Minibinder designs against a histidine kinase domain protein

The target was the signal transduction histidine kinase dimerisation/phosphoacceptor domain-containing protein from Candidatus Aeolococcaceae.

Target sequence: MAEPPFQDGGDAPGGSAHLRHLAHELRQPLVVAVGYVSMLEDGSFGELPAEVRTVLRTVAERLDAMNGIIDDFAEGGEPAL

Starting binder sequence: PSEEELGRYFVRRSEEILDERPGLSPEDTAYVRSAIREYRREGAASPVASANLGDAFLALLRAVRRQ

Backbone model:
Amino acid sequence: MAEPPFQDGGDAPGGSAHLRHLAHELRQPLVVAVGYVSMLEDGSFGELPAEVRTVLRTVAERLDAMNGIIDDFAEGGEPAL
Amino acid sequence: PSEEELGRYFVRRSEEILDERPGLSPEDTAYVRSAIREYRREGAASPVASANLGDAFLALLRAVRRQ
Repeated sequence: MAEPPFQDGGDAPGGSAHLRHLAHELRQPLVVAVGYVSMLEDGSFGELPAEVRTVLRTVAERLDAMNGIIDDFAEGGEPAL
Repeated sequence: PSEEELGRYFVRRSEEILDERPGLSPEDTAYVRSAIREYRREGAASPVASANLGDAFLALLRAVRRQ
């Protein structure tokens, strides 16, 4: 009948708790990578050749996709891939 | 760049983006501003404030890319 949601204290499914911990662990290095790419893209290290900026745009898009996968996995939401 | 420099960058860049993109949702705007305020209050030595700021920066970039 009613499926218990995750919001109840002390009864979270064990698999979901592991996934949230993993998401937290993955997000930490992801934030750093995103930060450096963002700094490069906005000229914090000076102007870059157009070809390099194109590659950085691709890297940034892949990092965003990774964050989306982490969000889907950790929140139990429907995959948006 | 050091972790402190990265945090300062997140604050500065987040504020620039918020100013450039007034069309972002009120929820996204409030989340980012709250993380900035906490980071400024707690400082770069606070692991929690730093992590929250980083998470807010990721969410901000994702919101911008969806537009």

All structures and binding effects described here came from a prediction model, not from laboratory measurement.

1. The starting binder, the first parent, received Y to R at position 9, F to I at 10, G to L at 54 and R to K at 62. In helix 1, Y9 had hydrogen-bonded to target S38, M39 and D42, and F10 had rested on target V31 and G35. In helix 3, G54 had grazed target V31, and R62 had paired with target D64. The design ranked far worse and was dropped. It could not be placed reliably on the target, and no single mutation could be blamed.

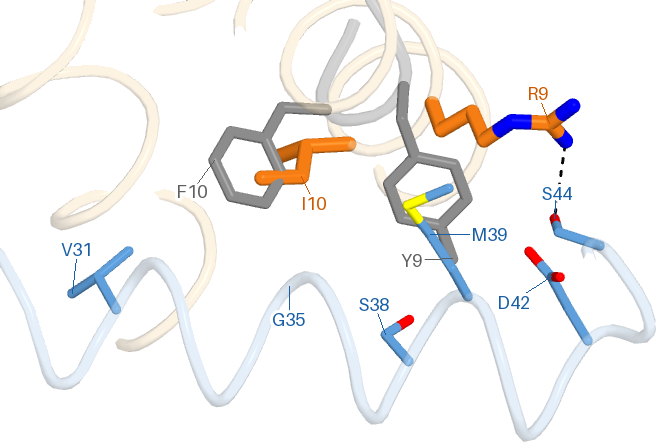
Y to R at 9 and F to I at 10 near target V31, S38 and D42, with old side chains gray, new ones orange and target residues blue. Dashes in these pictures mark polar contacts in a single prediction; some don't hold up in repeat predictions, and the text doesn't count them.

2. This design combined Y to F at position 9, F to Y at 10 and L to K at 58. Binder Y9 and F10 had faced target S38 and V31 respectively, and L58 had lain against target R27, L30, V31 and V34. Predicted binding was greatly reduced, and the parent stayed. No dependable pose emerged; losing the Y9 hydroxyl or putting charge against a nonpolar patch may have hurt.

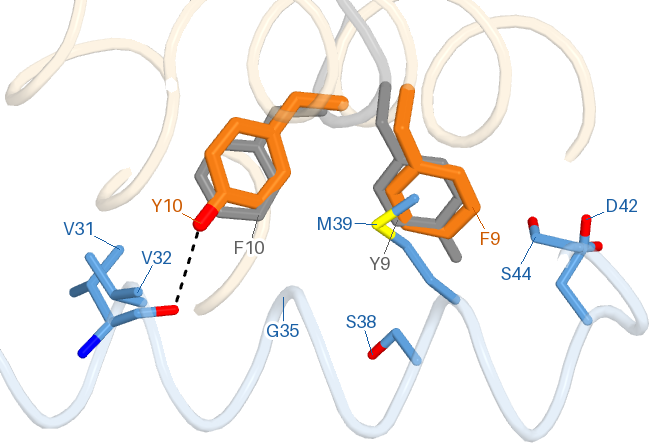
Y to F at 9 and F to Y at 10 beside target V31, G35, S38 and D42.

3. P to V at position 1 changed the binder's terminal loop, where proline had touched target Y36, M39 and F45. This was a better predicted binder and became the parent. Valine kept a backbone hydrogen bond to target Y36 and the packing on Y36 and M39 but lost F45, so the contacts did not explain the gain.

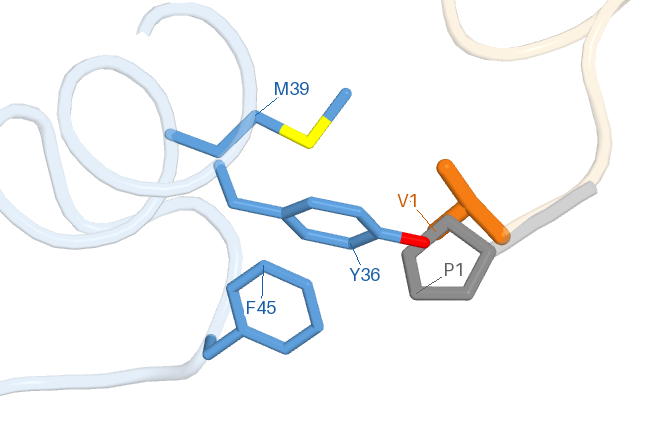
P to V at 1 with target Y36, M39 and F45.

4. V to P at position 1 came with F to I at 10, T to V at 29 and L to R at 61. V1 had touched target Y36 and M39, and F10 target V31 and G35; T29 in helix 2 had no stable partner, and L61 had skimmed target V34. Predicted binding improved, and all four mutations were carried forward. R61 lay against target V34 and formed a salt bridge with D64, while binder R62 moved to target G68, D71 and D72. P1 touched target Y36 and F45, but binder I10 and F57 made only light contact. Arginine's long stem and charged tip plausibly suited position 61, though its effect was not isolated.

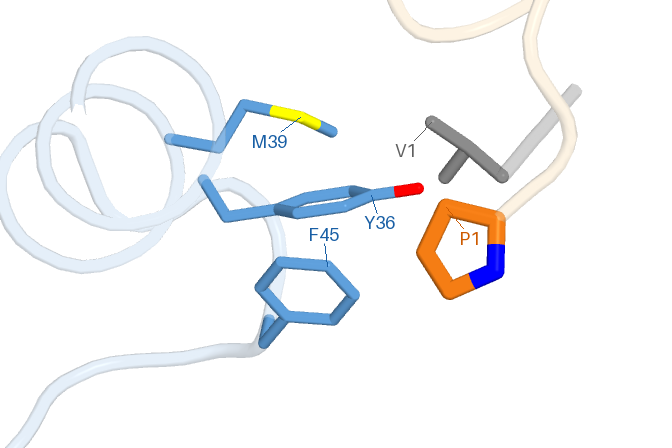
V to P at 1 with target Y36, M39 and F45.

5. The mutations were P to Q at position 1, F to R at 57, and R to K at both 62 and 65. On the target, P1 had met Y36 and F45, F57 had grazed V34 and G35, R62 had paired with D71 and D72, and R65 had rested on D64. The set was computed to be strongly unfavorable and was discarded. K62 and K65 formed salt bridges with target D71 and D64, but Q1 disengaged and binder L6 left target Y36, perhaps loosening that end.

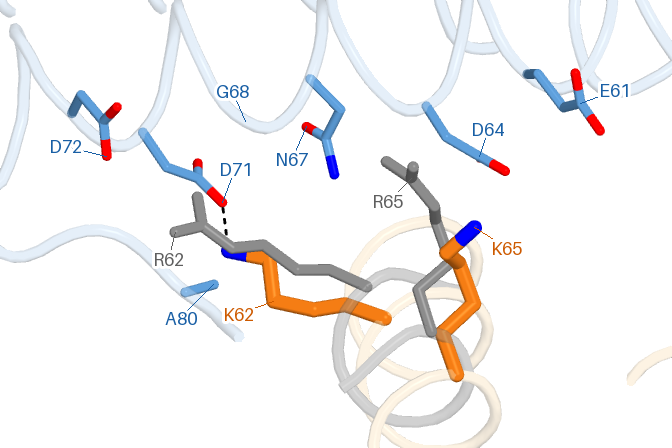
R to K at 62 and 65 near target D64, D71 and D72.

6. S to R at position 34 altered a helix 2 residue with no lasting target contact. Predicted binding was essentially unchanged, and serine was kept. The arginine found no partner either, which probably explained the result.

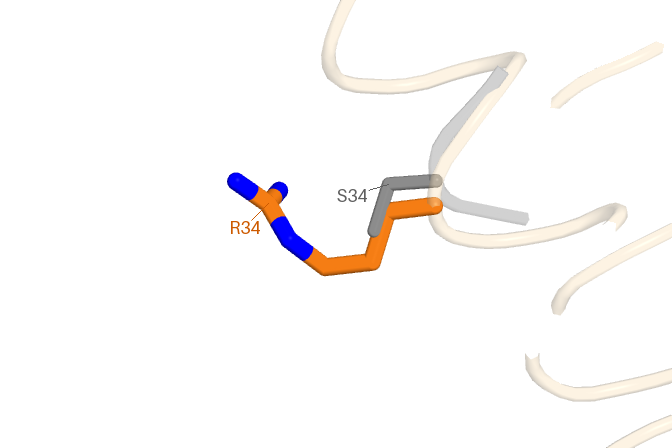
S to R at 34, with no target residue near enough to draw.

7. V to A at position 11, E to Q at 38 and A to S at 51 came together; only A51 had even brushed the target, at H24. The design ranked better and became the parent. None of the new residues held a target contact, but binder F57 settled on target V34, and R62 traded target G68 and D72 for a hydrogen bond to N67, nearing the like-charged R27. The benefit may have been indirect.

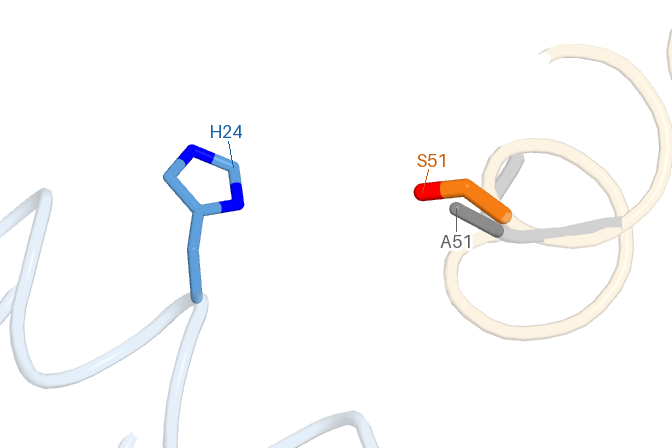
A to S at 51 near target H24.

8. Helix 3 received G to L at position 54, L to W at 58, R to V at 61 and R to K at 66. G54 and L58 had faced the patch around target V31, R61 had spanned target V34 and D64, and R66 had been free. This was a far poorer predicted binder and was set aside. Its placement was uncertain; crowding and loss of the R61 charge were possible causes.

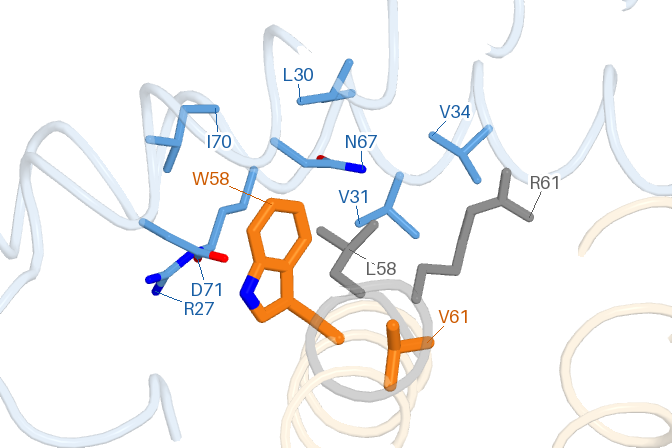
L to W at 58 and R to V at 61 near target L30, V31, V34 and N67.

9. R to H at position 62 replaced the arginine that had hydrogen-bonded to target N67 and paired with D71. Predicted binding was reduced, so arginine stayed. H62 made no lasting contact, and binder L58 lost its backbone hydrogen bond to target N67. Histidine, shorter and mostly neutral, probably lacked the reach and charge.

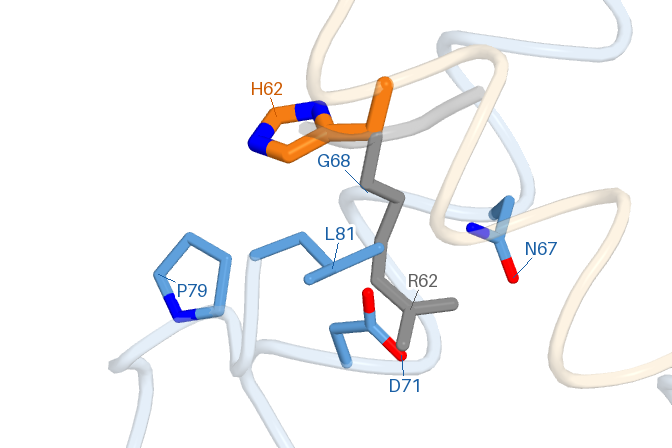
R to H at 62 near target N67, G68 and D71.

10. Y to W at position 9 joined F to I at 57 and R to I at 65. Y9 had bonded to target S38 and D42, F57 had touched target V34, and R65 target D64. The design ranked far worse than the parent, which was retained. No trustworthy pose resulted, though tryptophan's bulk and lack of a hydroxyl may have mattered.

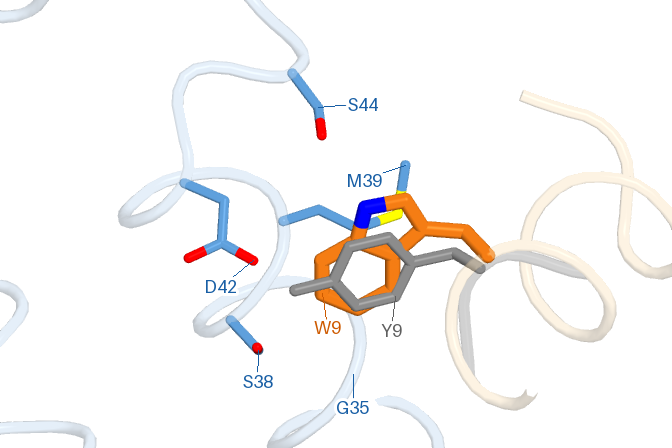
Y to W at 9, laid onto the parent's pose, with target S38, M39 and D42.

11. This design carried L to I at position 6, I to M at 10, R to N at 62 and R to Y at 65. On the target, L6 had covered V32, G35 and Y36, I10 had grazed V31, R62 had held N67 and D71, and R65 had met D64. Predicted binding was sharply reduced, and nothing was kept. M10 packed against target V31, but I6 retained only Y36, N62 merely hydrogen-bonded to D71, and Y65 hardly reached D64. Lost packing and charge likely outweighed the added contact.

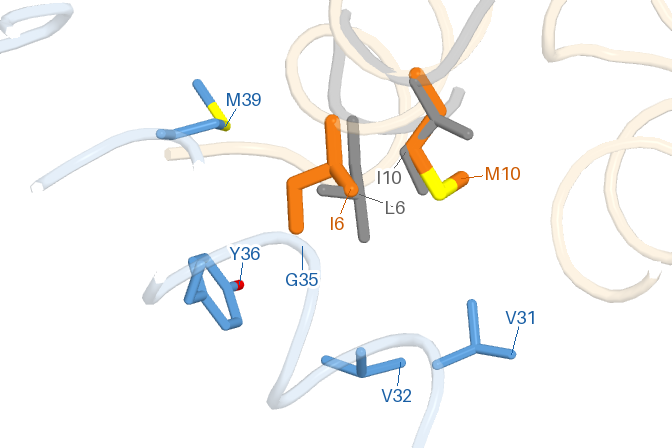
L to I at 6 and I to M at 10 near target V31, V32, G35 and Y36.

12. Y to H at position 9 accompanied F to N at 57 and R to H at 66. Y9 had engaged target S38, M39 and D42, F57 target V34, and R66 nothing steadily. The combination was computed to be unfavorable and was dropped. H9 hydrogen-bonded to target S38 and M39 but not D42, and N57 scarcely reached V34; either loss could have contributed. Binder R12 replaced R13 in pairing with target D42.

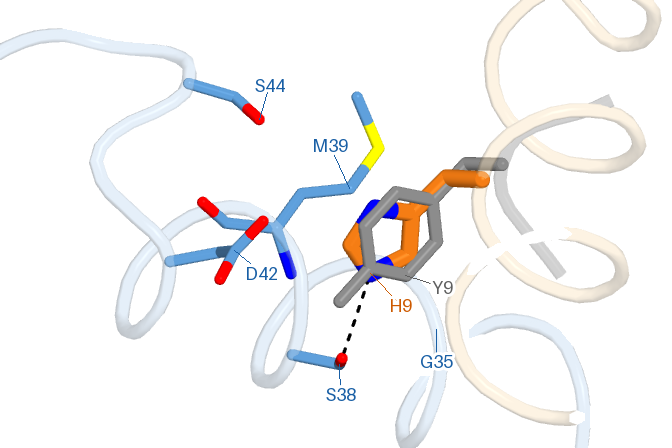
Y to H at 9 with target S38, M39 and D42.

13. The mutations were Y to T at position 9, G to F at 54, R to Q at 61 and R to N at 62. Y9 had bonded to target S38 and D42, G54 had skimmed target V31, and the arginines had paired with target D64 and D71. A much poorer predicted binder resulted, leaving the parent in place. F54 rested on target V31, but T9 made no hydrogen bonds and neither amide could form a salt bridge. New charge pairs from binder R12 and R65 apparently did not compensate.

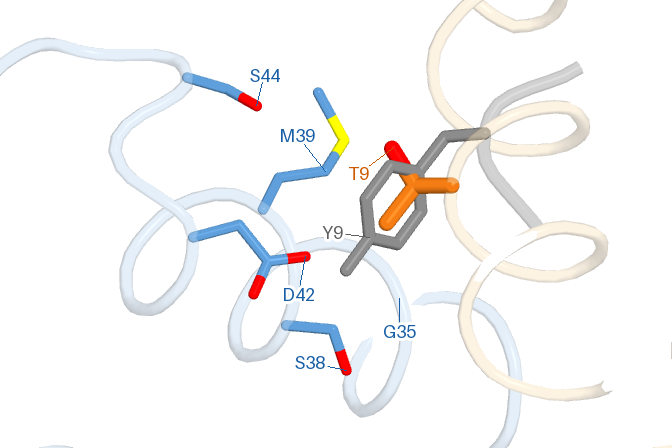
Y to T at 9 with target S38, M39 and D42.

14. Y to R at position 9, alone, replaced the tyrosine bonded to target S38 and D42. It ranked far worse, and tyrosine stayed. R9 touched target M39 and hydrogen-bonded to S44 without pairing with D42. This suggested that the fit of the ring and hydroxyl mattered more than opposite charge.

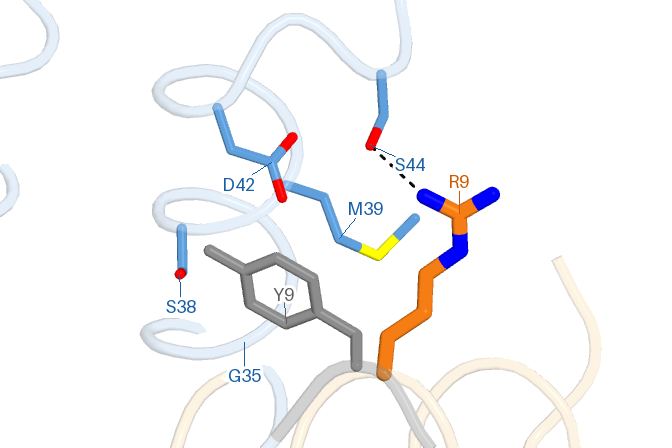
Y to R at 9 with target S38, M39, D42 and S44.

15. F to Y at position 57 added a hydroxyl to the ring lying on target V34. Predicted binding was about the same, and phenylalanine remained. Y57 kept that contact, so the ring probably sufficed, although binder R13 lost its salt bridge to target D42.

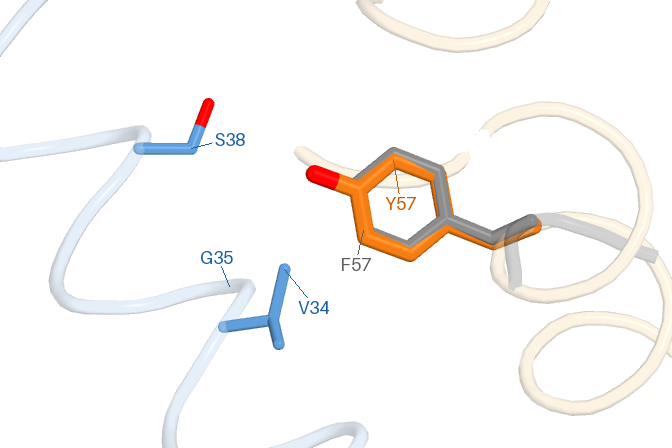
F to Y at 57 near target V34, G35 and S38.

16. P to M at position 1 came with L to V at 6, R to M at 65 and R to K at 66. P1 and L6 had shared target Y36, R65 had touched target D64, and R66 had been free. The design ranked worse and was not kept. Both methionines preserved their positions' contacts, but V6 lost target V32 and G35, a plausible cost of its shorter side chain. Binder R62 also shifted from target N67 to G68 and D72.

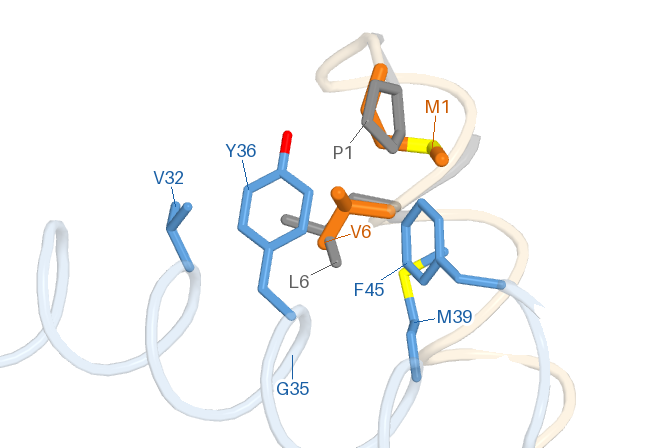
P to M at 1 and L to V at 6 near target V32, Y36 and F45.

17. L to M at position 6 joined R to N at 61 and R to W at 62. L6 had covered target V32, G35 and Y36, and the arginines had paired with target D64 and D71. Predicted binding was greatly reduced, and the parent stood. M6 exchanged target V32 for M39, N61 kept only V34, and W62 lay on D64, while binder P1 lost its hydrogen bond to target Y36. The missing salt bridges likely contributed.

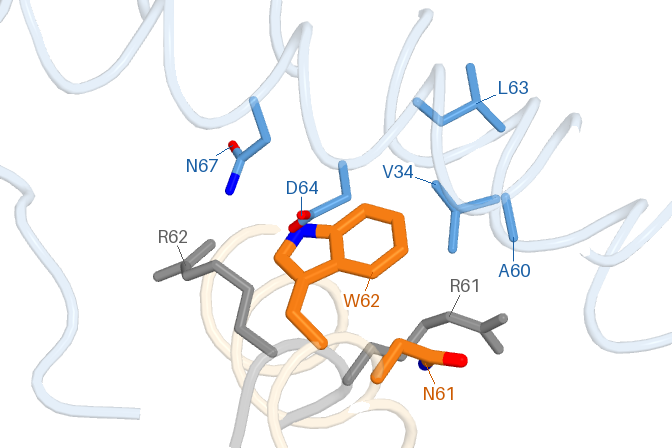
R to W at 62 and R to N at 61 near target V34, D64 and N67, with the parent laid onto the new pose.

Design 7 was the best overall, ranking far better than the start, with a confidently predicted interface. It carried F to I at position 10, V to A at 11, T to V at 29, E to Q at 38, A to S at 51 and L to R at 61.

Final binder sequence: PSEEELGRYIARRSEEILDERPGLSPEDVAYVRSAIRQYRREGAASPVASSNLGDAFLALRRAVRRQ

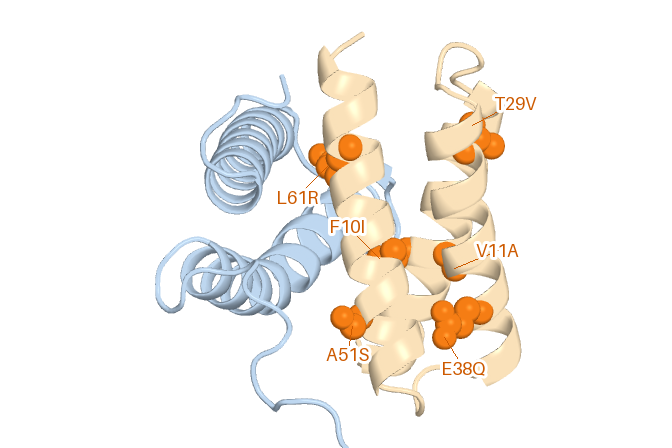
The final complex, with the target pale blue, the binder pale orange and side chains that differ from the start as orange spheres.

The predictions favored nonpolar packing along target L30 to Y36, flanked by polar contacts. The clearest evidence, from single mutations, supported binder Y9 at target S38 and D42, and the long, positive R62 at target N67 and D71. Combined mutations pointed less firmly to leucine at binder positions 6 and 58, and to arginine at 61 spanning target V34 and D64. Position 57 accepted phenylalanine or tyrosine, and nonpolar residues at position 1 could hold target Y36. The predictions argued against replacing Y9 or removing the charge at 62 and, more tentatively, against a neutral residue at 61, beta-branching at 6, bulk at 54, and charge or a large ring at 58.